The binder covers a surface of a HIT domain-containing protein from Candidatus Saccharibacteria that includes an isoleucine-rich patch near the N-terminus, an adjoining site with paired histidines, and a loop near the C-terminus. All structures and binding effects described here are model predictions, not experimental findings.

Target sequence: MEDSIFTKIIKGQIPCHKIYEDERTMAFLDISPNEQGHTLLVPKKQVDKIYELDDETYGYLWYIAKKIAVHYEATLGHRVTFQVVGVDVPHAHIHIIPYDPANHSSHAEHAEEKQARKPDHESLARTAEMLRLA

Starting binder sequence: SLYDELADIISEIRSRRELRRMYEYLDEKAKEAKRRIEEGEDVEENKRLLRDYLRAAHYVADRLA

In silico complex, binder last:
């Protein structure tokens, strides 16, 4: 089976802004973030659909997602949302997205434009340093 | 750099269909560079190309994730 883009990141073939890693999972910043701290959490097992994961891995993934969300709320002061889309990248992943109410005001119409902007890797590095979970 | 040029192009893409096509293109270019490295063809240049194509592919993949 060919390595997915996320497997290449896990193997260190592509740099990322890492938040968390253990034997079974890795979390790193989305480089086209919807919000500050938009994070992708992936299992190291390369499985296409999240519901094709064995029960133990599925449960562990969500346990880590919860840990990250609690940490993000404590650090950023914002509610955290979770999304699973999984239609175009064939490697199970959970979006962990802080929700800043200021970004959902009269300026919310610019959120899609921000998503399309080039990655700002210096800003992402600073965000990762702030949010990294030891 | 090639990554910066590709990132400029990718940042202007608005449709998921075009993003998928861009991902396929970048993936094919990365595979070609990797094959050339394995064959000893312009190895240092193709290592730089591989890196830039993979970074650009990552950007597209995050747009699609």
């Amino acid at each position: 089976m060919e390595d997915s883009i996320f497997t290449k990141i896990i193997k260190g073939q592509i740099p990322c802004h890492k938040i968390y890693e253990d034997e079974r999972t890795m979390a790193f910043l989305d480089i086209s973030p919807n919000e500050q701290g938009h994070t992708l959490l992936v299992p190291k097992k390369q499985v296409d659909k999240i519901y094709e994961l064995d029960d133990e891995t599925y449960g562990y993934l969500w346990y880590i997602a919860k840990k990250i969300a609690v940490h993000y709320e404590a650090t950023l002061g914002h509610r955290v949302t979770f999304q699973v889309v999984g239609v175009d990248v064939p490697h199970a992943h959970i979006h962990i997205i802080p929700y800043d109410p200021a970004n959902h005001s009269s300026h919310a119409e610019h959120a899609e434009e921000k998503q399309a902007r080039k990655p700002d890797h210096e800003s992402l590095a600073r965000t990762a340093e702030m949010l990294r979970l030891a | 750099s090639l990554y910066d040029e590709l990132a400029d192009i990718i940042s202007e893409i608005r449709s998921r269909r075009e993003l998928r096509r861009m991902y396929e293109y970048l993936d094919e270019k990365a595979k070609e560079a990797k094959r050339r490295i394995e064959e000893g063809e312009d190895v240092e240049e193709n290592k730089r190309l591989l890196r830039d194509y993979l970074r650009a592919a990552h950007y597209v993949a995050d747009r699609l994730a």

The binder has 65 residues in three helices. Its first helix meets target Lys118 and His121, and its second forms salt bridges with target Glu2 and Asp88. The third lies across target Ile5, Ile9, Ile14 and Ile31, bringing the end of the chain to target His93 and His95. Each candidate adds several mutations to the best design so far, so the part played by any one can only be inferred.

The first candidate combines Arg14Ser and Asp62Gln. Binder Arg14, in a loop, grazes target Ala116, while Asp62, in the third helix, hydrogen-bonds to the target's Ile31 backbone beside the like-charged Asp30. By the model, this candidate is far less likely to bind, and the starting design stays. No reliable complex is predicted, so contacts cannot explain the loss.

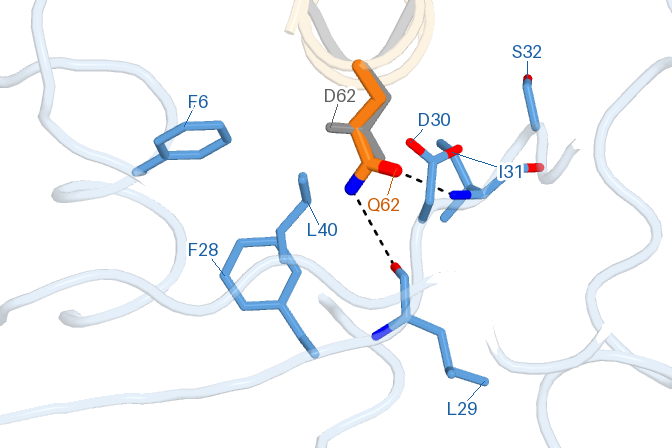
Asp62Gln near target Asp30, Ile31 and Ser32, with the old side chain gray, the new one orange and target residues blue. Each close-up shows one of several predicted models, with close polar atoms joined by dashes; some don't hold up in repeat predictions, and the text doesn't count them.

Arg20Ile replaces a second-helix residue salt-bridged to target Asp88, and Ala61Leu enlarges a third-helix residue resting on target Ile5. The pair makes binding much less likely in the model, which cannot place the binder with confidence. A lost charge pair or crowding at the target's Ile5 could be responsible.

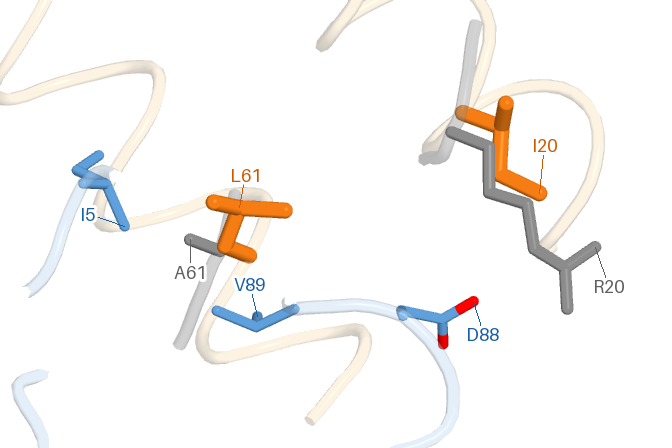
Ala61Leu and Arg20Ile with target Ile5, Asp88 and Val89.

Next come Arg55Met, His58Leu and Ala65Ser. Binder Arg55 lies against target Pro15, His58 sits among the target isoleucines, and the backbone of Ala65 hydrogen-bonds to target His93 and His95. The model finds this candidate more likely to bind, and it becomes the best design so far. Met55 and Leu58 keep their predecessors' partners, Ser65 makes only light contact, and binder Asp62 gains a hydrogen bond to the target's Ser32 backbone. Nonpolar side chains plausibly suit the proline and isoleucines better, since burying polar groups there costs them their contact with water.

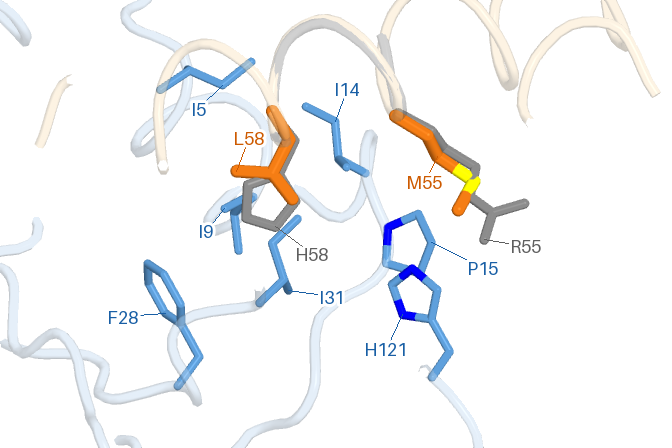
His58Leu and Arg55Met with target Ile5, Ile9, Ile14, Pro15 and Ile31.

Leu58Tyr changes the binder leucine on the isoleucine patch, and Leu64Val shortens the one against target Asp88. The predicted likelihood of binding is about the same, and neither is kept. Tyr58 retains the isoleucines and reaches target Phe28, while Val64 preserves its contact. The patch appears to have room for a ring.

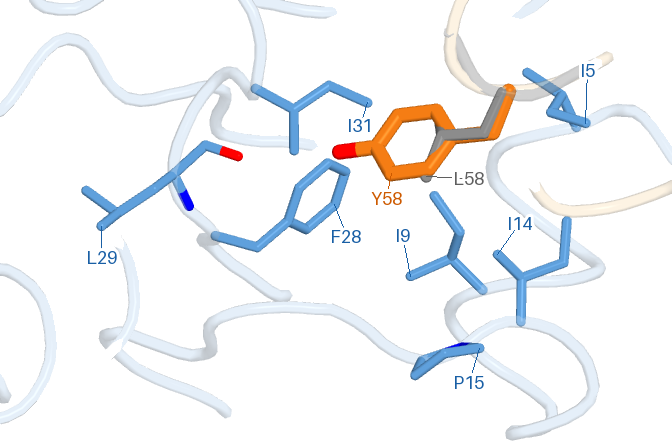
Leu58Tyr among target Ile5, Ile9, Ile14, Phe28 and Ile31.

Another candidate carries Asp27His, Lys31Asn and Leu58Met. In the binder's second helix, Asp27 pairs with target Lys8, though close to target Glu2, and Lys31 pairs with that glutamate; Leu58 covers the isoleucines. This design is less likely to bind, by the model, and is dropped. Both salt bridges disappear, and Met58 trades target Ile31 for Phe6. The lost charge pairs are a reasonable explanation, although the methionine may contribute.

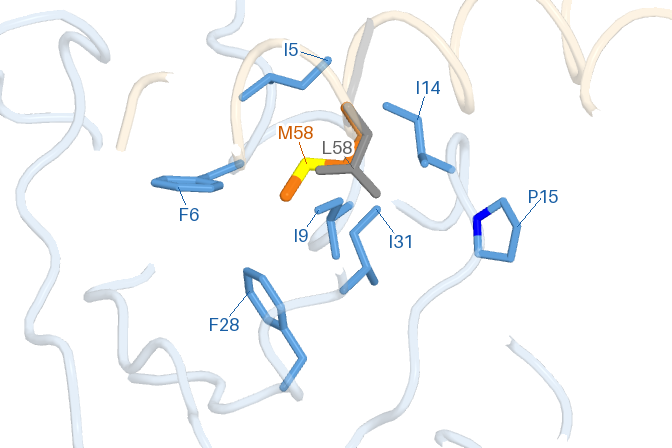
Leu58Met with target Ile5, Phe6, Ile9, Ile14 and Ile31.

Ser11Tyr alters a first-helix residue that now only brushes target Ala116. It comes with Asp62Leu, at the aspartate that hydrogen-bonds to the backbone of target Ile31 and Ser32. Binding becomes more likely in the model, and both mutations are carried forward. Tyr11 hydrogen-bonds to the target's Ala116 backbone and lies along its Arg117 and Lys118, while Leu62 settles against target Phe6, Asp30, Ile31 and Leu40. Broader packing and relief of the repulsion with target Asp30 probably outweigh the hydrogen bonds given up.

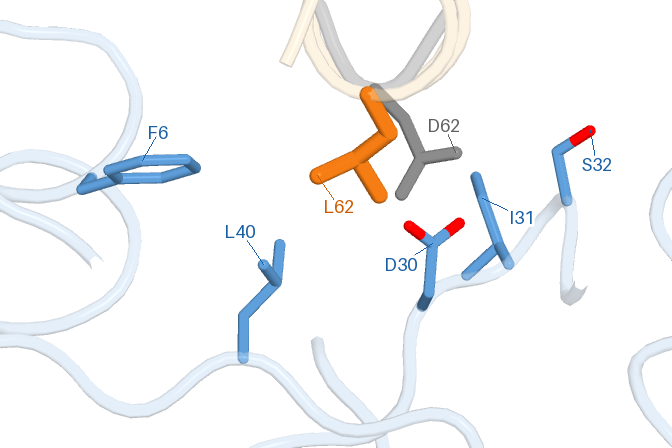
Asp62Leu with target Phe6, Asp30, Ile31, Ser32 and Leu40.

Arg14Gln and Leu58Phe change the loop arginine that skims target Ala116 and the leucine now touching target Ile5, Ile9 and Ile14. The model sees essentially no change in the chance of binding, so the best design so far stands. Gln14 has no lasting contact, and Phe58 adds target Phe28 and Ile31. As with tyrosine, a ring here reaches farther without evident benefit.

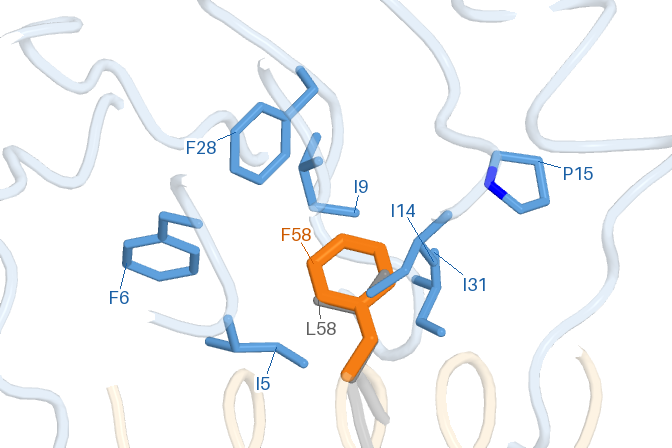
Leu58Phe beside target Ile5, Ile9, Ile14, Phe28 and Ile31.

Tyr11His, Arg16Thr and Leu62Tyr are made together. Binder Tyr11 lies along the target's C-terminal loop, Arg16 forms a salt bridge with target Asp88, and Leu62 occupies the site by target Phe6 and Leu40. The candidate is predicted to be far less likely to bind and is set aside. His11 keeps only target Lys118, Thr16 loses the salt bridge, and Tyr62 leaves target Phe6 for Phe28 and Leu29. Binder Ser65 also loses a backbone hydrogen bond to target His95, hinting that the bulkier Tyr62 may displace the chain end.

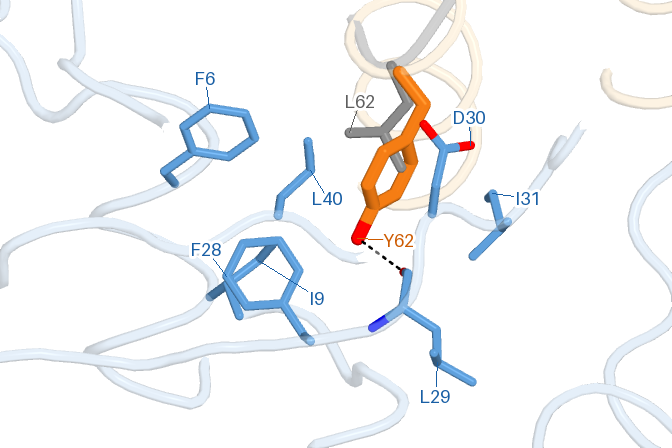
Leu62Tyr with target Phe6, Phe28, Leu29, Asp30, Ile31 and Leu40.

Tyr59Ile replaces a third-helix ring contacting target Ile31, Ser32 and Pro119, and Ser65Tyr replaces the terminal residue at target His93 and His95. Modelled binding becomes much less likely, and neither mutation is retained. With no dependable complex to inspect, the cause is uncertain: isoleucine may not span the same surface, or tyrosine may be too large for the histidine site.

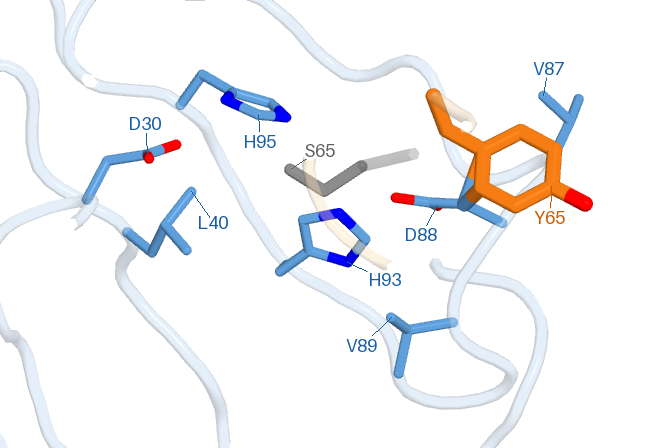
Ser65Tyr near target Asp88, Val89, His93 and His95.

The next candidate joins Asp27Thr, Leu54Ile, Ala57Phe and Leu62Val. Binder Asp27 pairs with target Lys8, Leu54 rests on target Lys8 and Ile14, Ala57 lightly touches target Ile5, and Leu62 reaches target Phe6 and Leu40. It is far less likely to bind, by the model, and is discarded. No trustworthy placement emerges. Three new β-branched residues could weaken the helices, and the phenylalanine could crowd the interface.

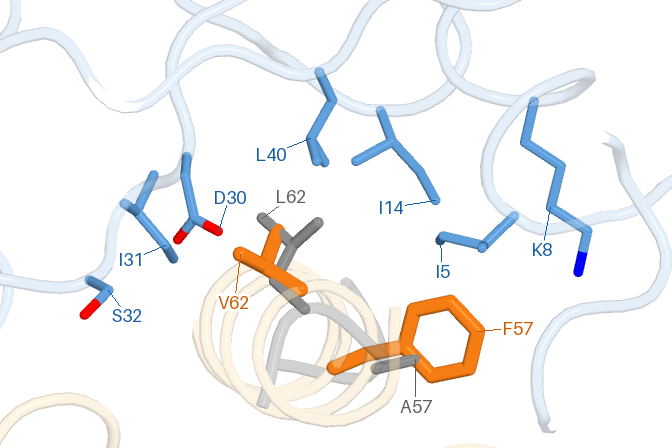
Leu62Val and Ala57Phe with target Ile5, Lys8, Ile31 and Leu40.

Tyr23Glu, Leu64Gly and Ser65Asp affect a second-helix tyrosine grazing target Ile5, the leucine on target Asp88, and the serine at the target histidines. The computed likelihood of binding falls sharply, leaving the best design so far unchanged. Asp65 hydrogen-bonds to both histidines but sits near the negative charge of target Asp88. Gly64 makes little contact, and binder Arg20 and Lys31 lose their salt bridges. Repulsion and a more flexible helix end may cost more than the hydrogen bonds return.

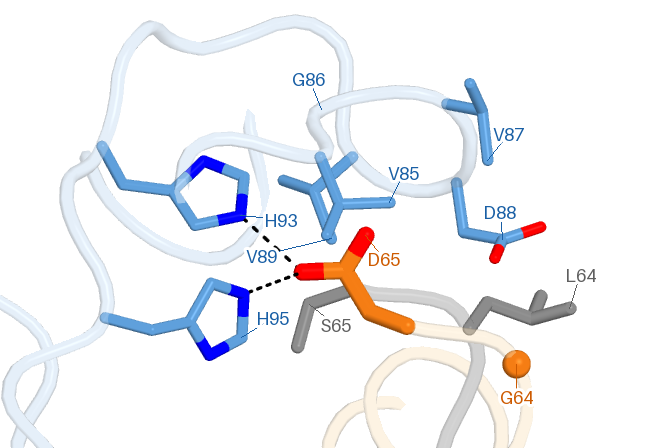
Ser65Asp and Leu64Gly with target Asp88, His93 and His95.

Tyr11Gln removes the ring along target Ala116 to Lys118, while Ala61Phe adds one where alanine meets target Ile5. The model judges this pair much less likely to bind, and it is not adopted. Gln11 touches only target Lys118. Phe61 gains target Val89, but binder Arg16 and Arg20 both lose their salt bridges to target Asp88. Together with the earlier Ala61Leu candidate, this suggests that bulk at position 61 disturbs the fit.

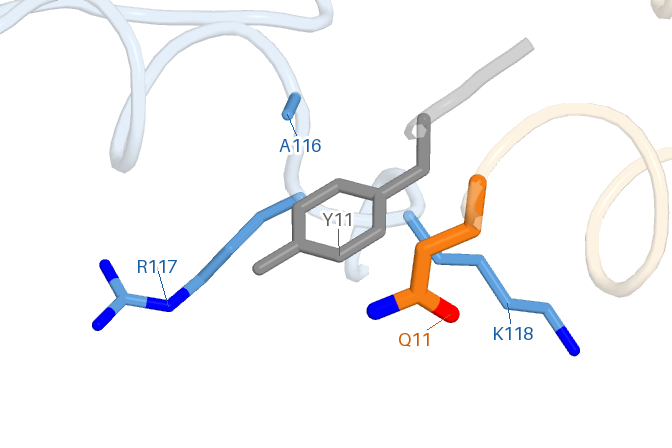
Tyr11Gln beside target Ala116, Arg117 and Lys118.

Tyr11Ala, Lys29Arg, Lys31Glu and Leu62Gln follow. Binder Tyr11 contacts the target's C-terminal loop, Lys29 has no stable partner, Lys31 pairs with target Glu2, and Leu62 lies by target Phe6 and Leu40. Binding is far less likely according to the model, and the set is rejected. Ala11 scarcely reaches the loop, Arg29 remains unengaged, and Glu31 loses the salt bridge. Gln62 hydrogen-bonds to the target's Ile31 backbone but gives up its Phe6. Reduced nonpolar packing and the charge reversal may both matter.

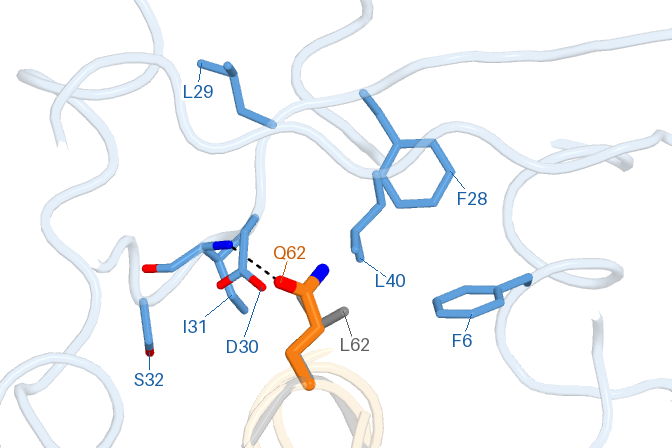
Leu62Gln with target Phe6, Asp30, Ile31 and Leu40.

Tyr11Ser and Ser65Ala restore starting residues at the target's C-terminal loop and histidine site, while Met55Tyr changes the residue on target Pro15. The model makes this combination much less likely to bind, so it is not carried forward. Tyr55 adds target Ile14 and His121, and the Ala65 backbone hydrogen-bonds to target His93 and His95, but Ser11 hardly touches the loop. Loss of Tyr11 is a plausible cause, as it recurs in several disfavored candidates.

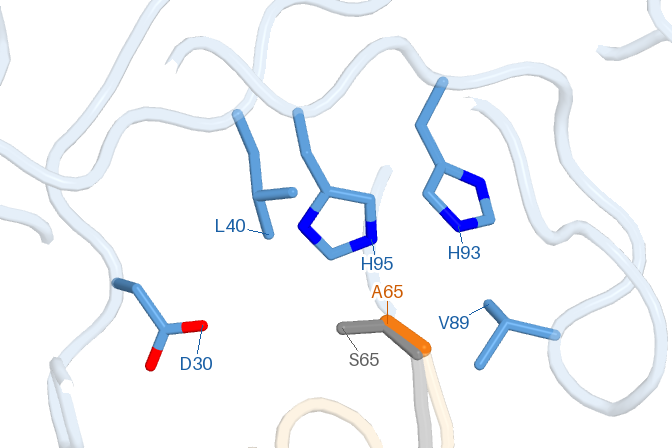
Ser65Ala near target Val89, His93 and His95.

Glu5Arg, Ala7Val, Glu12Pro and Glu24Arg fall in the binder's first two helices and the loop between them, at residues that currently have no persistent target contact. By the model, the candidate is more likely to bind, and it becomes the best design so far. Only Val7 among them engages the target, at Lys118 and Pro119, and binder Leu58 regains target Ile31. The added packing may help, but so may a loop stiffened by proline or the removal of negative charge, effects that contacts do not reveal.

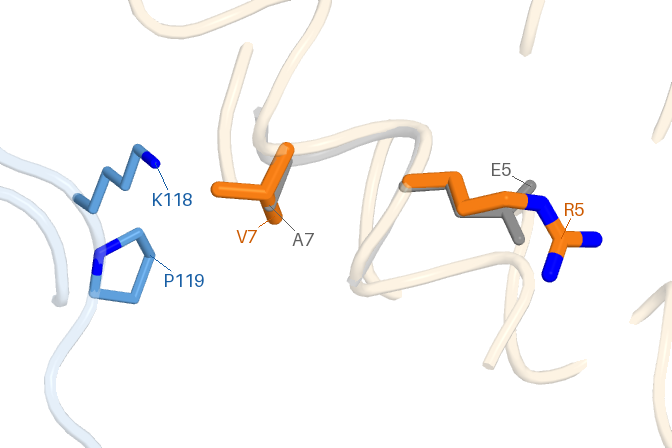
Ala7Val and Glu5Arg with target Lys118 and Pro119.

Tyr3Met, Asp8Val, Tyr11His and Leu54Met are tried on that design. Binder Tyr3 hydrogen-bonds to target His121, Asp8 pairs with target Lys118, Tyr11 covers target Ala116 to Lys118, and Leu54 touches target Lys8 and Ile14. The result is less likely to bind in the model and is not kept. Met3 and Val8 lose steady contact, His11 holds only target Ala116, and Met54 adds target Gln13. A looser hold by the first helix probably contributes.

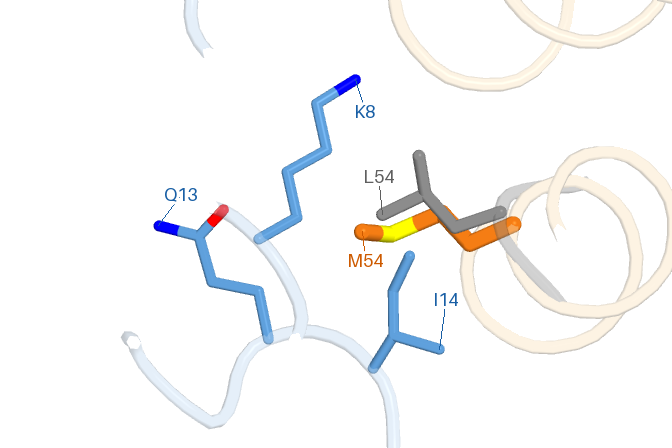
Leu54Met with target Lys8, Gln13 and Ile14.

The best design overall carries Glu5Arg, Ala7Val, Ser11Tyr, Glu12Pro, Glu24Arg, Arg55Met, His58Leu, Asp62Leu and Ala65Ser. By the model, it is far more likely to bind than the starting design, and its interface is predicted with confidence.

Final binder sequence: SLYDRLVDIIYPIRSRRELRRMYRYLDEKAKEAKRRIEEGEDVEENKRLLRDYLMAALYVALRLS

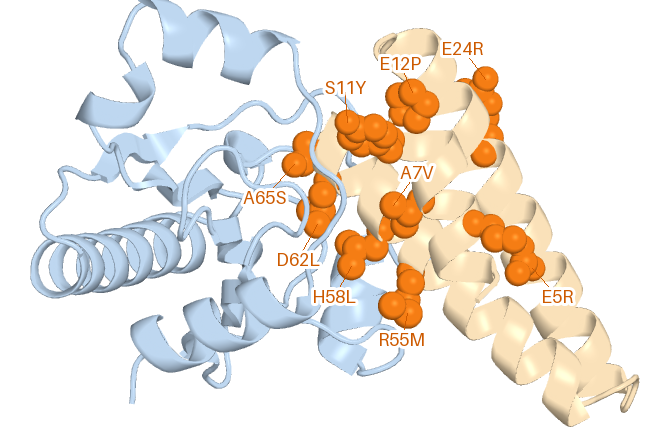
The whole final complex, with the target pale blue, the binder pale orange and side chains that differ from the start as orange spheres.

Against this target, the predictions favor a largely nonpolar face on the binder's third helix: Leu54 and Met55 by target Ile14 and Pro15, Leu58 on the isoleucines, Tyr59 reaching target Pro119, and Leu62 against target Phe6 and Leu40. Position 58 appears to tolerate tyrosine or phenylalanine, whereas leucine fares best among the residues tried at 62. On the first helix, they favor Tyr3, Val7, Asp8 and Tyr11 along target Ala116 to His121. Complementary charges border this core, with binder Arg16 and Arg20 at target Asp88, Asp27 at target Lys8, and Lys31 at target Glu2.

The predictions disfavor designs that give up these salt bridges, replace Tyr11, enlarge Ala61, put glutamine, valine or tyrosine at 62, or end the chain in a bulky or acidic side chain. Each preference is inferred from mutations made in combination.